User: What is the target?

Advisor: It is a thymidylate synthase from Cytophagales, possibly just one domain of it. The site spans strands and neighboring helices, mixing hydrophobic and charged side chains.

User: The target sequence is: MSSPENIKYQLSPRLVASDVAGETVILDYEAGKYFGLEGVGGFVWSLIQKKGPVSLADLCGEVMVEYDVDEGTCMDDLQALMTNLKENGLIEVSS

The starting binder, a nanobody numbered sequentially along its chain, is: EVQLVESGGGVVQPGGSLRLSCVASRIPVRTHIIAWYRQTPGNQRDWLATILALDLRNYADSVKGRFTVSRDNAKNTVYLQMNSLRPEDTALYYCRDLNTGYWGQGTLVTVSS

This is the structural model for those sequences.
């Protein structure tokens, strides 16, 4: 059984993303979907873009350097974000 | 019981703006997935926008660039900012908590000159 600590995430291929007025705008032309992220979520997206594949623990460590958040809240929020991104086809678990 | 109360609807001219509010009770909007829908008579509710974890936001093609969803955790409120409104945006607008399935009662938006 895989451990949550061993799971690494990377961006799905063929997405188009850009920064518009401090918001990350993500287009999925095949699904006709449009997504936005800013603040902590936008920062996390950029980390995955630059450093993927990355683990949840690595992401949390980077977030806590930039933001005043305790580790428990950070891990819970990041786990929820990864789940939502994966369910919407924006990230993949690295094989 | 979960309660969602929409407000901010009204009559506005084409090109105008409105901000709708969805005030939640008995659930925290911070950690719930909240979505906006709209409905015209005789039709299904159309999904418009969703706000997810860490304010990940997702929009239908029909409203991208014009509508923005956001939340204020201190007020336990989710907003829908609607800009560049068109007559086709006339509808009853609902918020829904996707974690519980509960709907608000709706707020009416009418766009006409």
């Amino acid at each position: 059984m895989s451990s949550p600590e061993n799971i690494k995430y990377q961006l799905s291929p063929r997405l188009v993303a850009s920064d518009v007025a401090g918001e990350t705008v993500i287009l999925d032309y095949e699904a006709g979907k449009y997504f936005g992220l800013e603040g902590v979520g936008g920062f996390v997206w950029s980390l995955i873009q630059k450093k993927g594949p990355v683990s949840l623990a690595d992401l949390c460590g980077e977030v806590m350097v930039e933001y005043d958040v305790d580790e428990g809240t950070c891990m819970d929020d990041l786990q929820a974000l990864m789940t939502n991104l994966k369910e919407n086809g924006l990230i993949e678990v690295s094989s | 019981e979960v309660q969602l109360v929409e407000s901010g609807g009204g009559v506005v001219q084409p090109g105008g703006s409105l901000r709708l509010s969805c005030v939640a009770s008995r659930i925290p909007v911070r950690t719930h997935i909240i979505a906006w829908y709209r409905q015209t008579p005789g039709n299904q509710r159309d999904w418009l926008a969703t706000i997810l974890a860490l304010d990940l936001r997702n929009y239908a093609d029909s409203v991208k660039g014009r509508f923005t969803v956001s939340r204020d955790n201190a007020k336990n409120t989710v907003y829908l900012q609607m800009n560049s409104l068109r007559p086709e945006d006339t509808a009853l607008y609902y918020c829904r908590d996707l974690n519980t399935g509960y709907w608000g009662q709706g707020t009416l938006v009418t766009v006409s000159s």

How are mutations judged?

Advisor: Each step is compared with the reference, the best design so far. Every structure and binding effect here is computed, not measured.

User: The first step is Arg57→Lys, in the binder's CDR2. The arginine forms salt bridges with the target's Glu23 and Glu38 and a backbone hydrogen bond with Gly36.

Advisor: Computed binding goes down sharply, and no reliable pose emerges. Lysine keeps the charge but is shorter, so it may not span both glutamates.

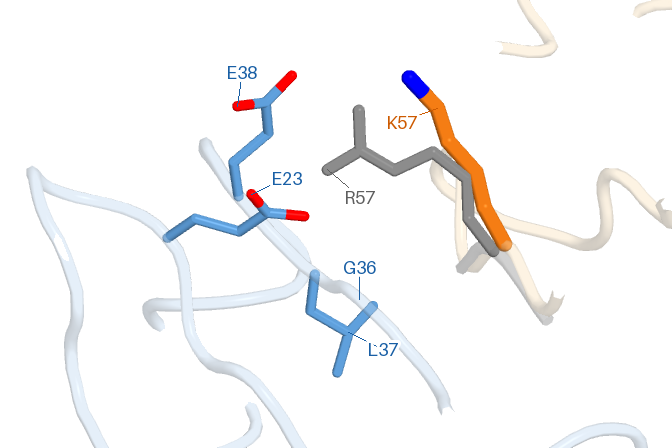
Arg57→Lys near Glu23, Gly36 and Glu38, with the old side chain gray, the new one orange and target residues blue. Each close-up shows one of several predicted models, with close polar atoms joined by dashes; a bond that most other predictions lack is treated as absent in the text.

User: What about Arg57→Gln + Tyr59→Phe? Arg57 has those same partners, while Tyr59, also in CDR2, grazes the target's Tyr34.

Advisor: This is a much poorer predicted binder, with an uncertain placement. Glutamine cannot form salt bridges, a plausible cost, though the mutations cannot be judged separately.

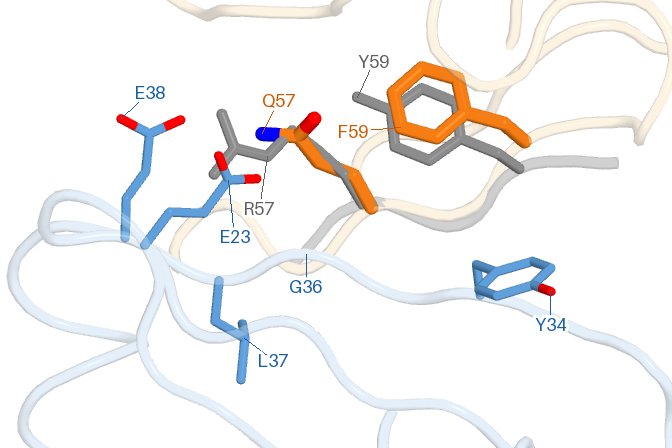
Arg57→Gln + Tyr59→Phe near the target's Glu23, Tyr34 and Glu38.

User: And Asn58→Phe, where the CDR2 asparagine rests against the target's Phe35?

Advisor: Computed binding falls steeply, leaving no trustworthy pose. An aromatic ring may be too bulky here.

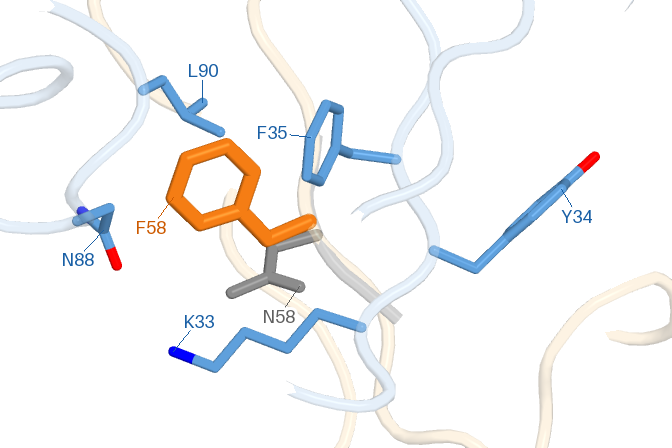
Asn58→Phe near the target's Tyr34, Phe35 and Asn88.

User: In CDR1, Arg30 makes a salt bridge with the target's Asp77. What does Arg30→Val do?

Advisor: It makes a far poorer predicted binder, with no dependable pose. Valine is short and neutral, so losing that charge pairing is the likely cause.

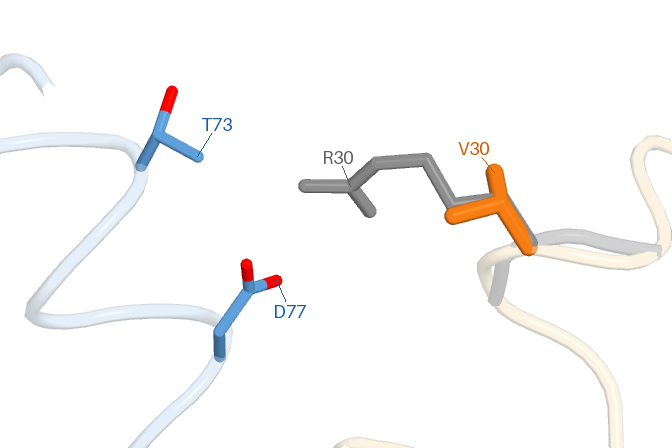
Arg30→Val, overlaid on the reference's pose, near the target's Thr73 and Asp77.

User: Next is Ala53→Leu. This CDR2 alanine touches the target's Ala80 and Leu81, and its backbone hydrogen-bonds to Asn84.

Advisor: Computed binding drops a long way, and the pose is unresolved. Alanine lies close against the helix, probably leaving little room for more.

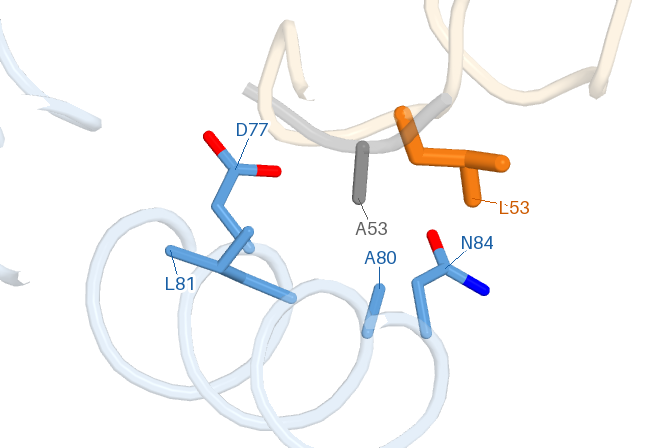
Ala53→Leu, overlaid on the reference's pose, near the target's Ala80, Leu81 and Asn84.

User: How does Tyr59→Leu fare, given the tyrosine's faint contact with the target's Tyr34?

Advisor: It is a better predicted binder and becomes the reference. Leu59 packs against Tyr34, and their backbones now share a hydrogen bond. A smaller side chain may let CDR2 settle against the target's strand.

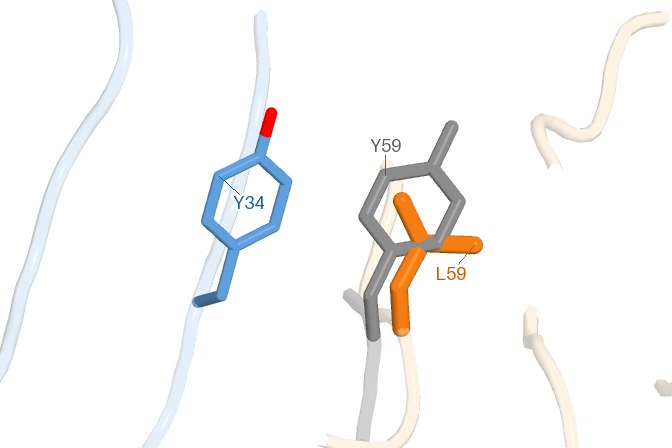
Tyr59→Leu beside the target's Tyr34.

User: What about Arg57→Lys + Asn58→Ala? Arg57 engages the target's Glu23, Gly36 and Glu38, and Asn58 touches Phe35.

Advisor: Computed binding goes up, and both mutations are carried forward. Lys57 keeps the Gly36 backbone bond and the Glu38 salt bridge but loses Glu23, while Ala58 still touches Phe35. In the framework, Trp47 now meets the target's Lys33, and Asp61 makes a backbone hydrogen bond with Gly32.

Lysine alone fared badly in the starting design, so context matters. Ala58, the inherited Leu59 or both may allow a closer fit along the strand.

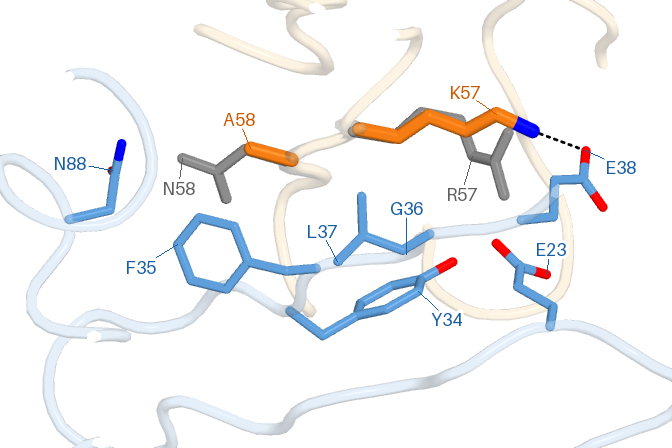
Arg57→Lys + Asn58→Ala near the target's Phe35, Gly36 and Glu38.

User: Then comes Leu52→Val + Lys57→Tyr. Leu52, in CDR2, leans on the target's Asn84, and Lys57 bonds with Gly36 and Glu38.

Advisor: The pair gives a much poorer predicted binder that cannot be placed reliably. Tyrosine removes the positive charge and valine shortens the reach toward Asn84; either could be responsible.

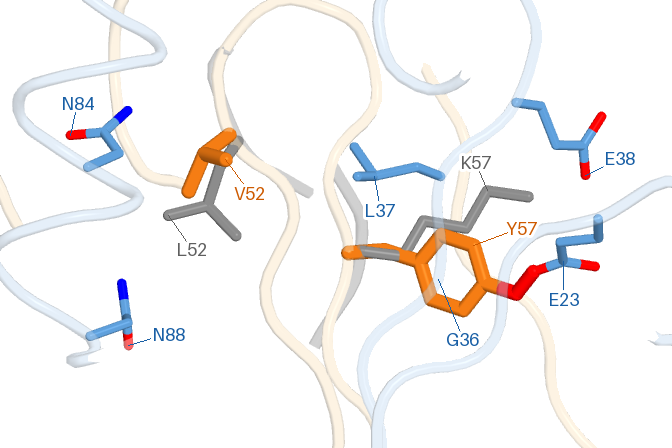
Leu52→Val + Lys57→Tyr near the target's Gly36, Glu38 and Asn84.

User: And Leu54→Pro + Lys57→Leu? Leu54, in CDR2, contacts the target's Asp77 and Leu81, while Lys57 still holds Gly36 and Glu38.

Advisor: Computed binding goes down heavily, with no credible pose. Proline may distort the loop, and leucine cannot pair with a glutamate, but their effects are not separated.

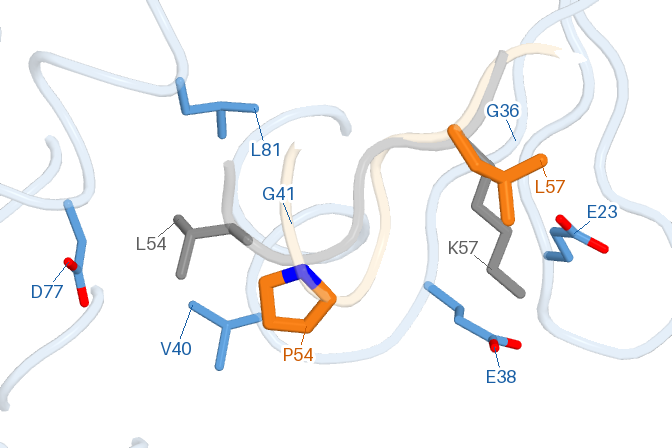
Leu54→Pro + Lys57→Leu, overlaid on the reference's pose, near the target's Glu38, Asp77 and Leu81.

User: Thr31, in CDR1, has no lasting contact with the target. What happens with Thr31→Asn?

Advisor: The result is a poorer predicted binder. Asn31 makes no lasting contact either, although the framework's Lys64 picks up the target's Leu27. The contacts do not explain the decline.

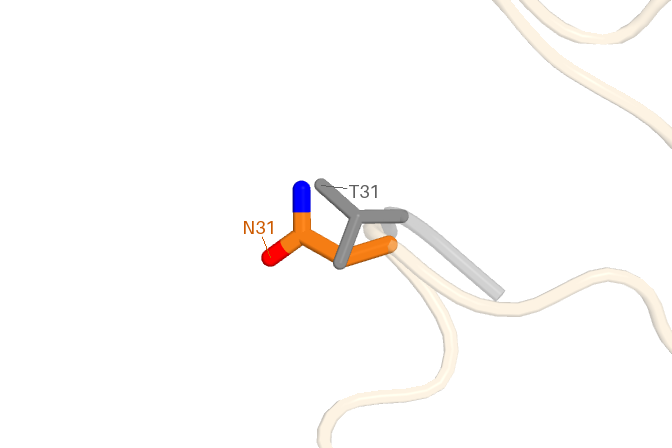
Thr31→Asn, with no target residue close enough to be drawn.

User: What about Ile33→Phe + Leu56→Tyr? Ile33, in CDR1, brushes the target's Asn84. Leu56, in CDR2, nestles among Phe35, Leu37, Leu81, Asn84 and Leu85.

Advisor: Computed binding is far lower, and the pose is uncertain. Tyrosine's ring and hydroxyl may fit poorly in that mostly hydrophobic pocket, though Phe33 could also contribute.

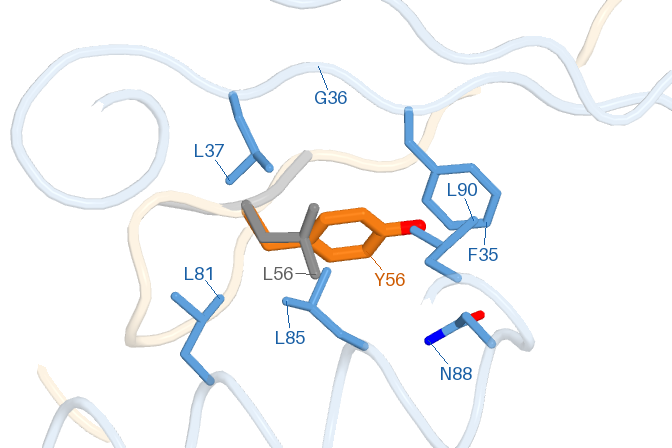
Leu56→Tyr, overlaid on the reference's pose, near the target's Phe35, Leu37, Leu81 and Leu85.

User: Next is Leu52→Met + Leu98→Asn. Leu52 touches the target's Asn84, and Leu98, in CDR3, has no persistent target contact.

Advisor: This is a better predicted binder, so it becomes the reference. Met52 still touches Asn84, and Asn98 stays clear of the interface. Flexible methionine might fit more comfortably, but the contacts reveal no cause, and neither mutation can take sole credit.

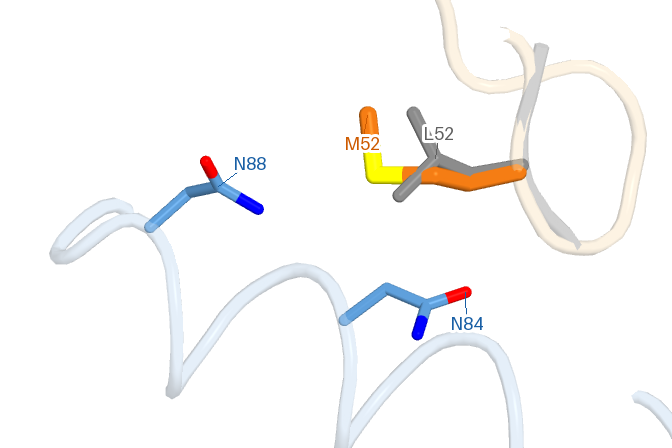
Leu52→Met near the target's Asn84 and Asn88.

User: And Leu59→Thr? The leucine packs against the target's Tyr34 and bonds to its backbone.

Advisor: Computed binding goes up, and Thr59 joins the reference. The backbone hydrogen bond survives while the packing disappears, suggesting that the bond matters more. Threonine's preference for strand conformations may support it.

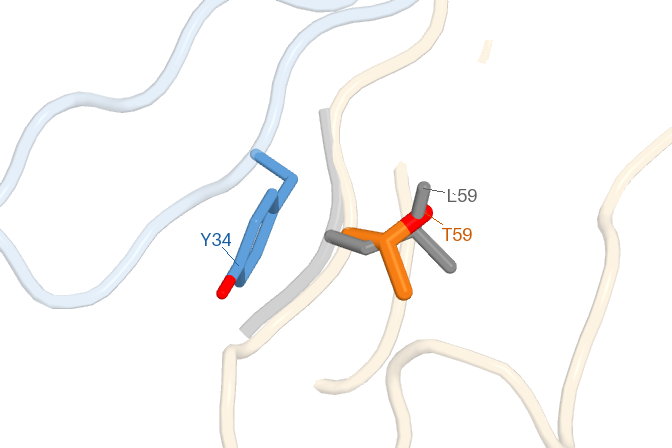
Leu59→Thr beside the target's Tyr34.

User: What does Leu56→Ala do, in the pocket formed by the target's Phe35, Leu37, Leu81, Asn84 and Leu85?

Advisor: It yields a far poorer predicted binder. Ala56 only skims Gly36, Leu37 and Leu81. A methyl group probably leaves the pocket largely empty, giving up the hydrophobic burial that leucine provides.

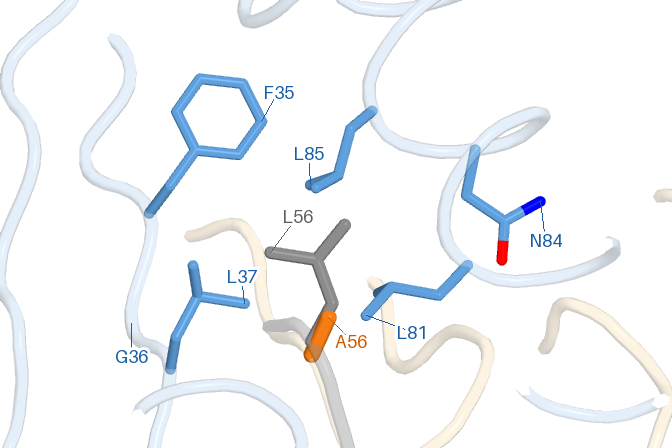
Leu56→Ala near the target's Phe35, Leu37, Leu81 and Leu85.

User: How about Ala53→Tyr, where alanine touches the target's Ala80 and Leu81 and hydrogen-bonds to Asn84?

Advisor: Computed binding goes down substantially. Tyr53 keeps the Asn84 bond and the Ala80 contact, but trades Leu81 for Asp77. The ring seems too large for alanine's snug position.

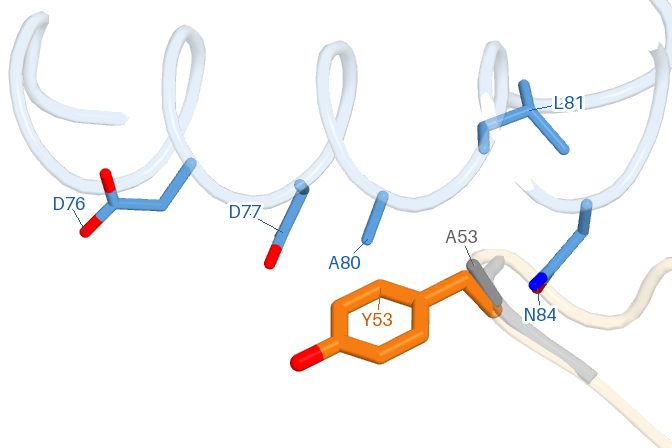
Ala53→Tyr near the target's Asp77, Ala80, Leu81 and Asn84.

User: And Ala53→Leu in the current reference, with alanine still against the target's Ala80, Leu81 and Asn84?

Advisor: Once again it is a much poorer predicted binder, without a convincing pose. The mutations accepted since its earlier test apparently make no extra room here.

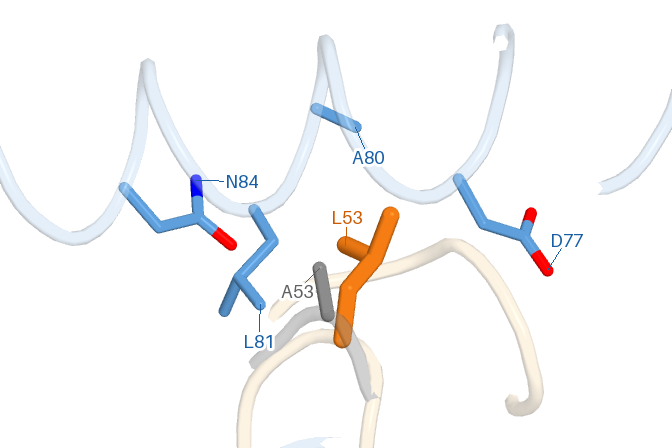
Ala53→Leu near the target's Ala80, Leu81 and Asn84.

User: Which design is best overall?

Advisor: It carries Leu52→Met + Arg57→Lys + Asn58→Ala + Tyr59→Thr + Leu98→Asn. It is a far better predicted binder than the start, with a confidently modelled interface.

Its sequence is: EVQLVESGGGVVQPGGSLRLSCVASRIPVRTHIIAWYRQTPGNQRDWLATIMALDLKATADSVKGRFTVSRDNAKNTVYLQMNSLRPEDTALYYCRDNNTGYWGQGTLVTVSS

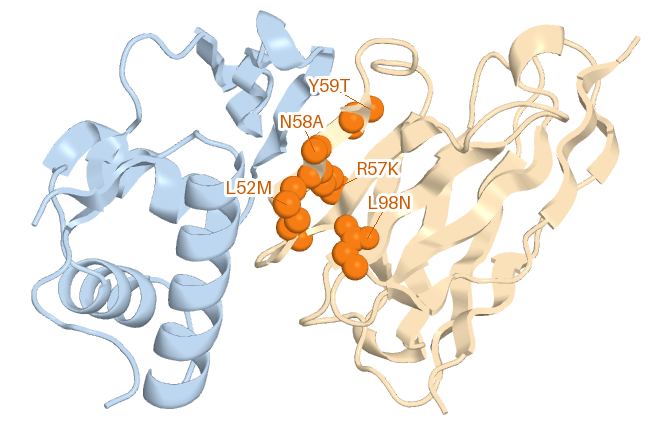
The final complex, with the target pale blue, the binder pale orange and side chains that differ from the start as orange spheres.

User: So what does this target want from a binder?

Advisor: The predictions favor an interface carried mainly by CDR2. Leucine at binder position 56 fills the hydrophobic pocket between the target's strand and helix, and tiny alanine at 53 fits against Ala80 and Leu81. Alongside, Leu54 covers the target's Val40, Asp77 and Leu81, Met52 meets Asn84, and CDR1's Arg30 supplies a positive charge for Asp77.

They also favor backbone pairing along the strand: binder Lys57 with Gly36, Thr59 with Tyr34, and Asp61 with Gly32. Compact side chains suit 58 and 59, while the framework's Trp47 and Lys64 add packing. Every reference keeps a positive residue at 57, although the final model lacks the Glu38 salt bridge, and neutral replacements appear only alongside other mutations.

The predictions argue against bulk at 53 or 58, shrinking Leu56 and replacing Arg30 with a short, neutral residue. Tyrosine at 56 and proline at 54 are also suspect, though neither is tested alone.